Student: The target is adenosylcobinamide kinase from Bacilli: MQVIIGGAYNGKRKFVKEKLLNNSSTNIHFFEGEIPTSNMFSKEEIIVIGNFEKIILQNVHLEEEFIAEEVFHLIKKLNQQAQVICICTDIGRGVVPLLKEERKLRDTCGRLYQKLFSESESVIRVWYGIPQILKGEVL

The starting binder is a nanobody: QLQLVESGGGLVQAGGSLRLSCTASGSTTSMGWFRQGPGKEREFVASIRVDDGDTYYVDSVKGRFTISRDNAKNTLYLQMNSLKSEDTAVYYCAALYLRDGTLRSHWGKGTRVTVSS

Predicted starting complex, target first:
């Protein structure tokens, strides 16, 4: 499993698309704010999942660890069927939000990202289009 | 829409036992119990994952409470033993489920548990 992290509009999706399309022979599926559950994926396929904040925000009224663990489990299960790439928006940096829901979103994202980083062979930070390897190798 | 129906709450003496039930009207990925005591925020109690049966408990109930699920009846249980006055709360069943790739959640209406000394 591989993780791409960075701030909003830092070029994470462009980076992933350019790297994957340059390798040209692989079936690639993009999902935003949703987790596919099909059993029709194979190890030759790449599943790119982004916008985890949408998934979490829809469930923000539940306990942060409960949500983070469930999302992480669903991603792990999917990664047993196919090659998963997670695009994570870094929203946990800087000023603590005033709204309770925004604080819960930040905390839940932080919990989820720690789990994804620990499970992943590769973590790449994209900063204004510039990749930085934090763990493992480049895509 | 998913429906969750809780039952099994009531009045019990300290040291006693109760079993809560929650029946889901459709498929879920995880189910759990939360509780809200008088003047307190809602807190997590226990959860079970449907596909592998993996369980998780808050420390304050470990060894006293047991979460389980009957897959055929789509029913979640919470066996509560060695009850203490601090276990007095409204207990809520909660579920996570996928609909069109979107992870969604739903709460039951709650069942009251009162532990008397």
């Amino acid at each position: 499993m591989q993780v791409i992290i960075g701030g909003a509009y830092n070029g994470k999706r462009k980076f992933v698309k350019e790297k994957l399309l340059n390798n040209s022979s692989t079936n690639i599926h993009f999902f935003e704010g949703e987790i596919p559950t099909s059993n029709m994926f194979s190890k030759e396929e790449i599943i790119v999942i982004g916008n985890f904040e949408k998934i979490i925000l829809q469930n923000v009224h539940l306990e942060e660890e409960f949500i983070a663990e469930e999302v992480f489990h669903l991603i792990k299960k999917l990664n047993q069927q196919a090659q998963v790439i997670c695009i994570c928006t870094d929203i946990g940096r800087g000023v603590v939000p005033l709204l309770k829901e925004e604080r819960k979103l930040r905390d839940t994202c932080g919990r989820l990202y720690q789990k994804l980083f620990s499970e992943s062979e590769s973590v790449i930070r994209v900063w204004y289009g510039i990749p930085q390897i934090l763990k493992g190798e480049v895509l | 829409q998913l429906q969750l129906v809780e039952s099994g709450g009531g009045l019990v003496q300290a040291g006693g036992s109760l079993r809560l039930s929650c029946t889901a009207s459709g498929s879920t990925t995880s189910m759990g119990w939360f509780r809200q005591g008088p003047g307190k925020e809602r807190e997590f109690v226990a959860s079970i994952r449907v596909d592998d049966g993996d369980t998780y408990y808050v420390d304050s109930v470990k060894g006293r409470f047991t979460i389980s699920r009957d897959n055929a009846k789509n029913t979640l249980y919470l066996q509560m033993n060695s009850l203490k006055s601090e276990d007095t709360a409204v207990y809520y069943c909660a579920a996570l489920y996928l609909r069109d790739g979107t992870l969604r959640s739903h709460w039951g209406k709650g069942t009251r548990v009162t532990v008397s000394s």

Where do they meet?

Tutor: On a largely helical surface. Numbering each chain sequentially, without an antibody scheme, binder Leu96 rests against target Leu62 and Phe66, while binder Arg49 and Asp51 pair with target Glu69 and Lys77. All structures and binding effects here are computed, and confirming them would take experiments.

Student: What does the binder mutation Gly101Asn do?

Tutor: Gly101 makes only a backbone hydrogen bond to target Ile35. The mutation is predicted to stabilize the complex, making this the current lead. Asn101 keeps that bond and lies against target Glu34, Ile35 and Pro36, probably covering loop surface that glycine leaves bare.

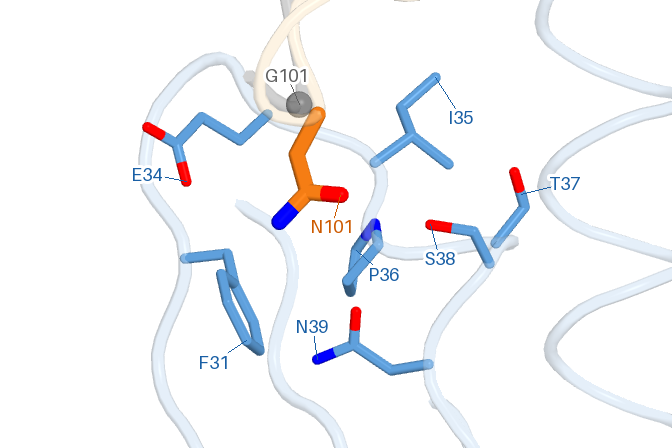
Gly101Asn beside target Glu34, Ile35 and Pro36, with the old residue gray, the new one orange and the target blue. Dashes in these pictures mark polar contacts in a single prediction; the discussion ignores those that don't recur across predictions.

Student: And Asn101Gly + Ser105Asp?

Tutor: Asn101 covers that loop, while Ser105 hydrogen-bonds to target Asn59 and touches Leu62. This design is far inferior by the score. The loop packing and the side-chain bond to Asn59 disappear, and binder Leu103 leaves target Ile55. Both mutations may contribute.

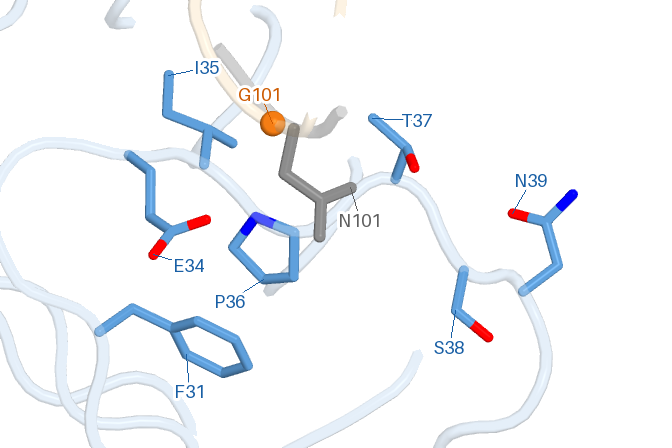
Asn101Gly beside target Glu34, Ile35 and Pro36.

Student: How about Arg49Ser + Asp100His?

Tutor: In the current lead, Arg49 forms salt bridges with target Glu69 and Glu70 and leans on His73; Asp100 grazes target Glu34. The pair is predicted to destabilize the complex. Ser49 hardly reaches the target and His100 stays marginal, so lost charge pairing is the likely cause.

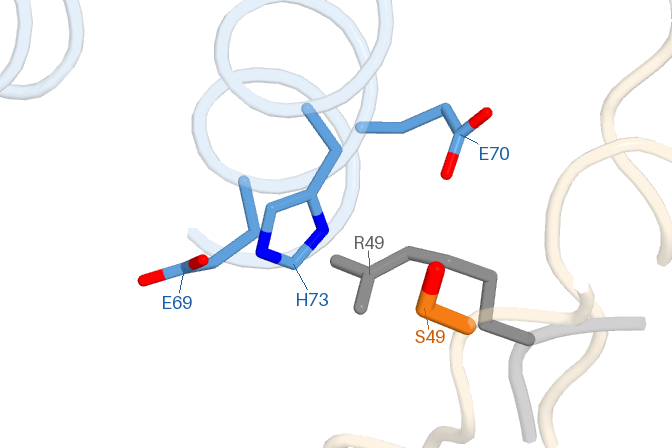
Arg49Ser near target Glu69, Glu70 and His73.

Student: What happens with Leu98Phe?

Tutor: Leu98 sits against target Leu74. By the score, the replacement is far inferior. Phe98 retains Leu74 and adds target Thr37, so the contacts don't explain the drop.

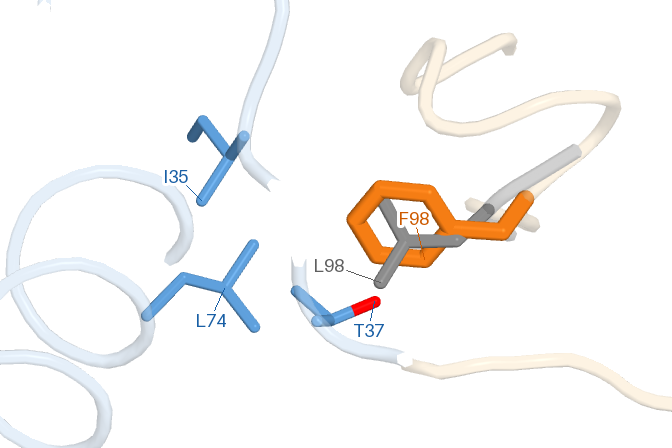
Leu98Phe near target Ile35, Thr37 and Leu74.

Student: And Leu98Phe + Asn101Met?

Tutor: Leu98 meets target Leu74, and Asn101 the target loop from Glu34 to Pro36. This combination is predicted to stabilize the complex and becomes the current lead. Met101 keeps the loop contacts and reaches target Phe31, while Phe98 touches target Ile35, Thr37 and Leu74. Binder Leu103 also gains Leu74, though binder Thr29 loses its hydrogen bond to target Glu70.

Only Met101 separates this design from the previous one, so it makes the difference when Phe98 is present. Its long, flexible side chain may complete a nonpolar cluster. Whether Phe98 outperforms leucine beside it remains unknown.

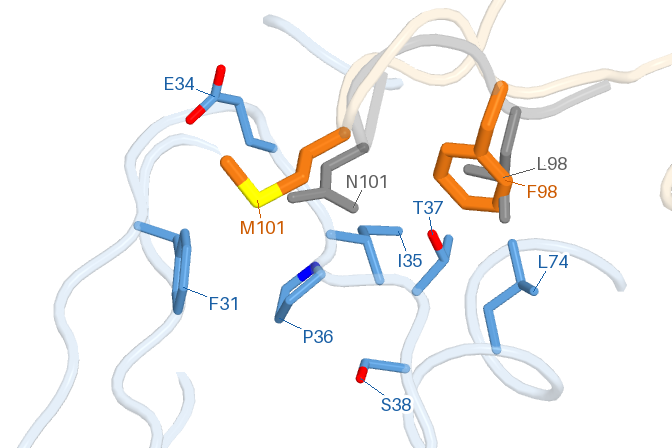
Leu98Phe + Asn101Met among target Phe31, Ile35, Pro36 and Leu74.

Student: What about Met101Tyr + Ser105Leu?

Tutor: Met101 spans target Phe31 and the loop, and Ser105 bonds to target Asn59. The design is far inferior by the score, with no reliable placement on the target. Tyrosine may be too bulky, and leucine lacks serine's hydroxyl, but their effects can't be separated.

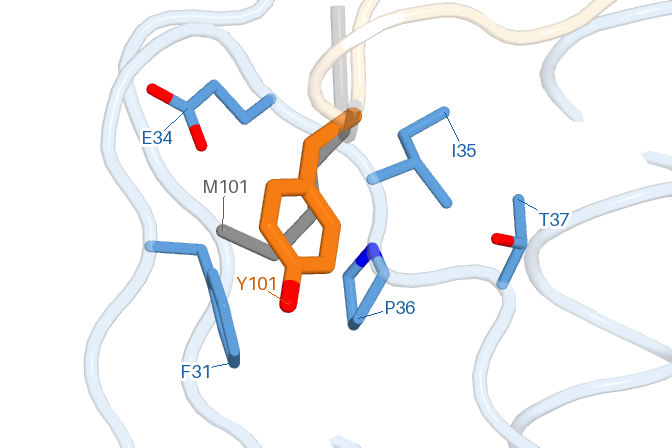
Met101Tyr with target Phe31, Glu34, Ile35 and Pro36.

Student: How does Asp51Ser + Phe98Ser fare?

Tutor: Asp51 hydrogen-bonds to target His73 and pairs with Lys77; Phe98 contacts target Ile35, Thr37 and Leu74. These mutations are predicted to destabilize the complex greatly. Ser51 keeps the hydrogen bond without the salt bridge, and Ser98 makes no lasting contact. Losing both charge pairing and nonpolar packing probably accounts for it.

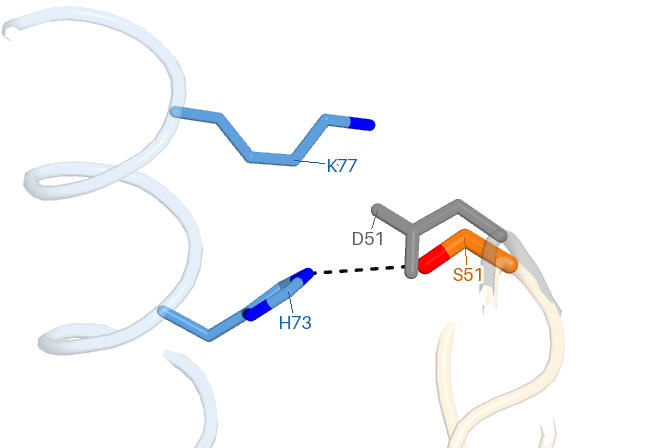
Asp51Ser near target His73 and Lys77.

Student: What does Leu103Phe do?

Tutor: Leu103 nestles against target Ile55 and Leu74, its backbone bonded to target Asn59. Phenylalanine is far inferior by the score, and the binding arrangement becomes uncertain. Both residues are hydrophobic, which suggests that size and shape matter here: a rigid ring may not fit where leucine does.

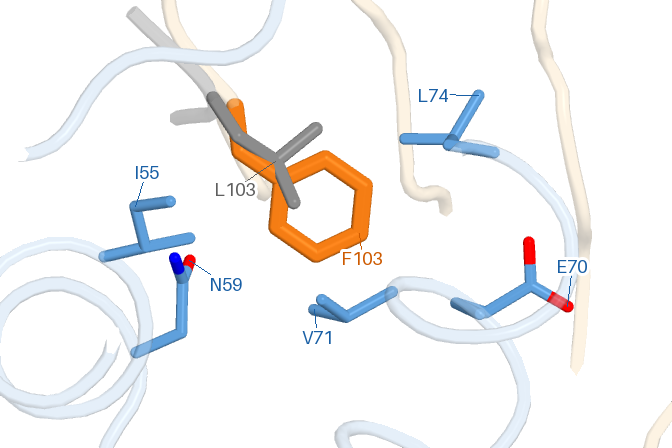
Leu103Phe with target Ile55, Asn59 and Leu74.

Student: And Arg49Lys + Leu96Phe?

Tutor: Arg49 pairs with target Glu69 and Glu70, and Leu96 touches target Leu62, Phe66 and Glu70. The result is about level by the score, so the current lead stays. Lys49 keeps both salt bridges, while Phe96 gives up Glu70. The binder shifts, bringing its Arg42 into a salt bridge with target Glu63. Gains and losses may cancel.

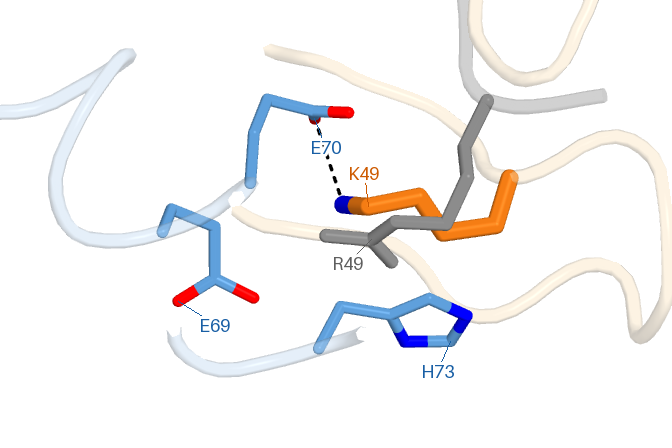
Arg49Lys near target Glu69, Glu70 and His73.

Student: What comes of Ser30Tyr + Asp52Tyr?

Tutor: Ser30 lies against target Phe66 and hydrogen-bonds to Glu70, whereas Asp52 only brushes target His73. The pair is predicted to destabilize the complex severely, and no dependable structure emerges. A large ring at the closely packed position 30 could crowd the helix, though Tyr52 may share the blame.

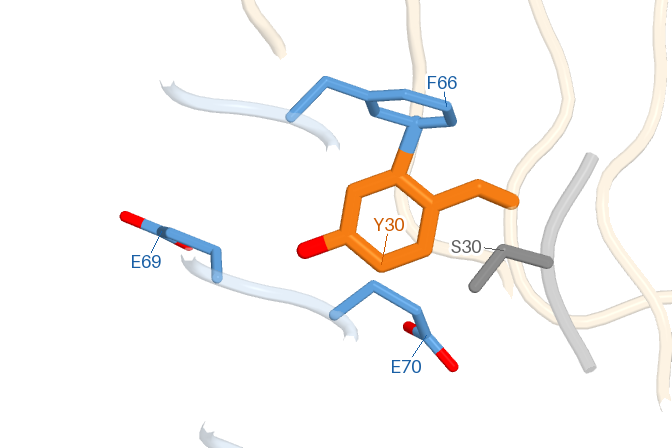
Ser30Tyr with target Phe66, Glu69 and Glu70.

Student: How about Arg49Lys + Asp100Leu?

Tutor: Arg49 bridges the two target glutamates, and Asp100 skims target Thr37. This design comes out far inferior by the score. Lys49 touches target His73 but forms neither salt bridge, and Leu100 finds no regular partner. The missing bridges probably matter. Since lysine keeps them alongside Leu96Phe, its ability to replace arginine seems to depend on context.

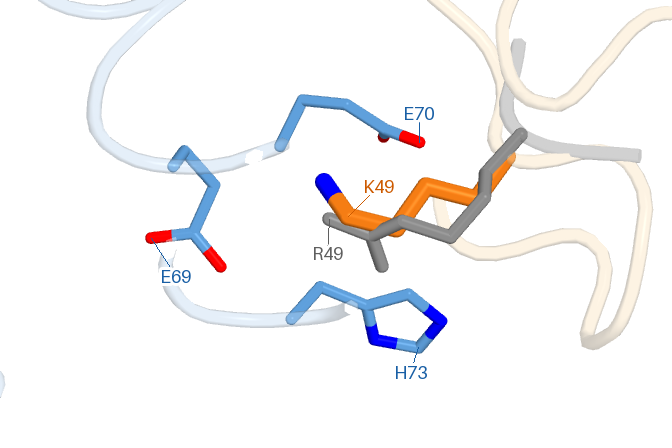
Arg49Lys beside target Glu69, Glu70 and His73.

Student: And Met101Asn + Ser105Asp?

Tutor: Met101 reaches target Phe31, and Ser105's side chain bonds to target Asn59. Together the mutations are predicted to destabilize the complex strongly. Both interactions vanish, although Asn101 gains a hydrogen bond to target Ser38. The design also restores the unfavorable pairing of Phe98 with Asn101, so Asp105's share is unclear.

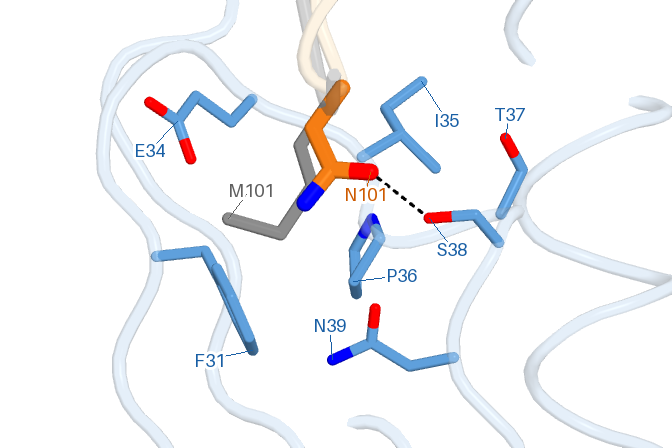
Met101Asn near target Phe31, Ile35 and Ser38.

Student: What about Asp51Ala + Phe98Tyr?

Tutor: Asp51 engages target His73 and Lys77, while Phe98 lies on target Ile35, Thr37 and Leu74. By the score, this one is far inferior. Tyr98 adds hydrogen bonds to the target backbone at Ile35 and Thr37, but Ala51 loses both polar interactions. The new bonds apparently don't compensate, and the hydroxyl may carry its own cost in shedding water.

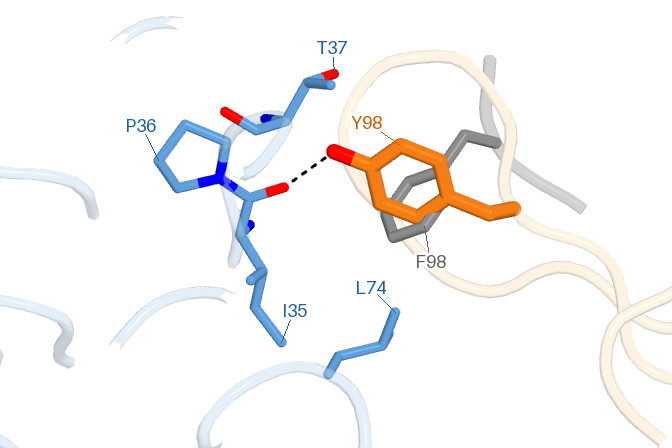
Phe98Tyr near target Ile35, Thr37 and Leu74.

Student: How does Arg49Tyr + Phe98Ile compare?

Tutor: Arg49 complements target Glu69 and Glu70, and Phe98 spans target Ile35 and Leu74. The change is predicted to destabilize the complex greatly. Tyr49 bonds to Glu69's backbone but has no charge for salt bridges, and Ile98 scarcely reaches its neighbors. Binder Glu41 also loses its salt bridge to target Lys100. Any of these losses could contribute.

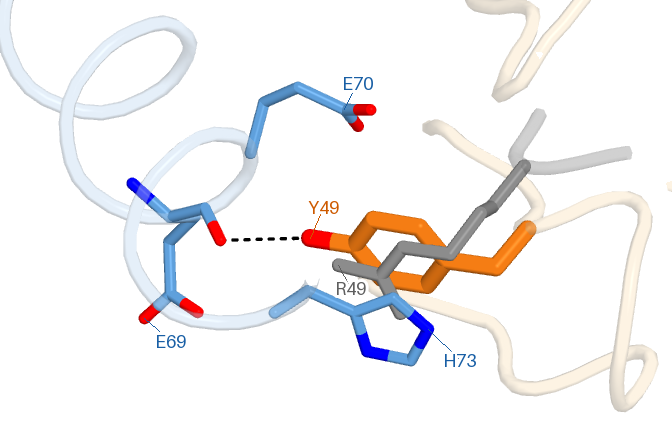
Arg49Tyr near target Glu69, Glu70 and His73.

Student: And Thr29Val + Asp100Gly?

Tutor: In the current lead, Thr29 has no consistent target contact, and Asp100 just grazes target Thr37. The design is superior by the score and takes over as the current lead. Val29 now touches target Leu74, while Gly100 has no steady partner. Swapping a hydroxyl for a methyl plausibly extends the nonpolar cluster. Glycine might also help by relaxing the binder loop or removing a charge; neither mutation is isolated.

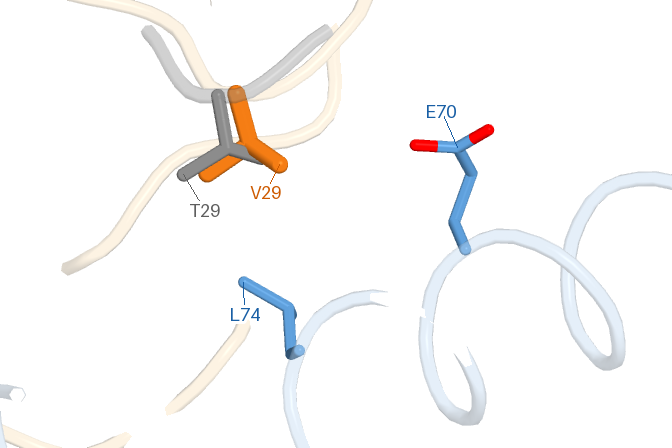
Thr29Val near target Glu70 and Leu74.

Student: What happens with Asp51Thr + Leu103Arg?

Tutor: Asp51 holds target His73 and Lys77, and Leu103 meets target Ile55 and Leu74. This pair is predicted to destabilize the complex severely, leaving the binder's position unresolved. It removes one charge from a salt bridge and introduces another at a nonpolar site, and either could be costly.

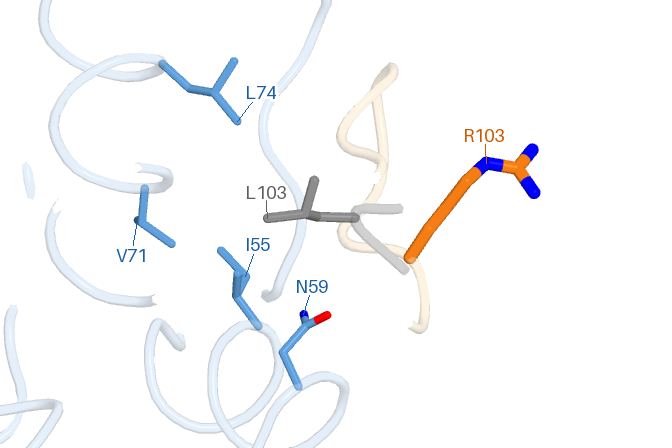
Leu103Arg with target Ile55, Asn59, Val71 and Leu74.

Student: And Phe98Asn + Leu103Ser?

Tutor: Both existing residues touch target Leu74, with Phe98 also on target Ile35 and Leu103 on target Ile55. The design is far inferior by the score, with no trustworthy arrangement to inspect. Smaller polar side chains probably can't sustain that hydrophobic packing.

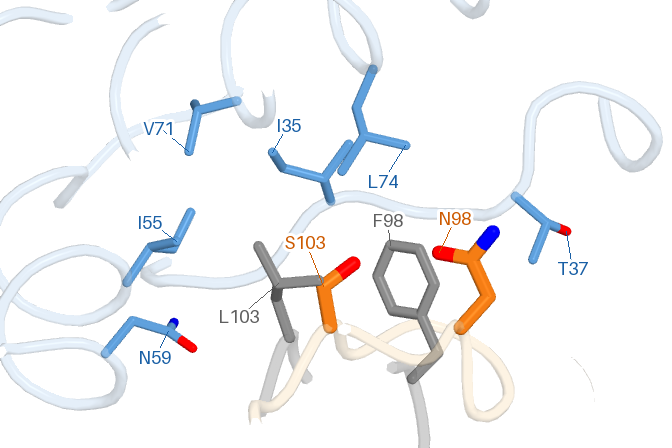
Phe98Asn + Leu103Ser with target Ile35, Ile55 and Leu74.

Student: Which design is best overall?

Tutor: The one carrying Thr29Val + Leu98Phe + Asp100Gly + Gly101Met relative to the start. It is far superior to the starting nanobody by the score, and its interface is predicted with confidence. Its sequence is: QLQLVESGGGLVQAGGSLRLSCTASGSTVSMGWFRQGPGKEREFVASIRVDDGDTYYVDSVKGRFTISRDNAKNTLYLQMNSLKSEDTAVYYCAALYFRGMTLRSHWGKGTRVTVSS

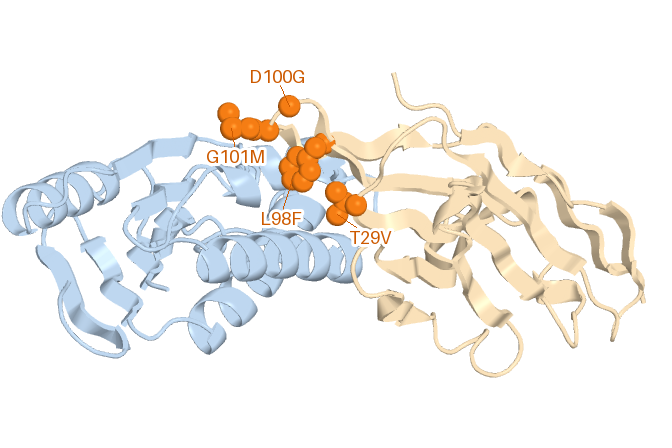
The whole final complex, with the target pale blue, the binder pale orange and side chains that differ from the start as orange spheres.

Student: So what does this target want from a binder?

Tutor: The predictions favor well-fitted nonpolar side chains over target Phe31, Ile35, Ile55 and Leu74, supplied by binder Val29, Phe98, Met101 and Leu103. Phe98 is favored only in designs with Met101, and position 103 prefers leucine to phenylalanine. Binder Leu96 covers target Leu62 and Phe66, with binder Trp107 on target His61 and Leu62.

Around that packing, they favor complementary charges: binder Arg49 facing target Glu69 and Glu70, and binder Asp51 facing target His73 and Lys77. Small hydroxyl side chains at binder positions 30 and 105 supply hydrogen bonds to target Glu70 and Asn59, respectively, while binder position 100 needs no side chain.

They disfavor binders that give up those salt bridges, put polar residues at 98 or 103, or replace the two serines with bulkier or charged residues. Most of those warnings come from paired mutations, so they are less certain for any single position.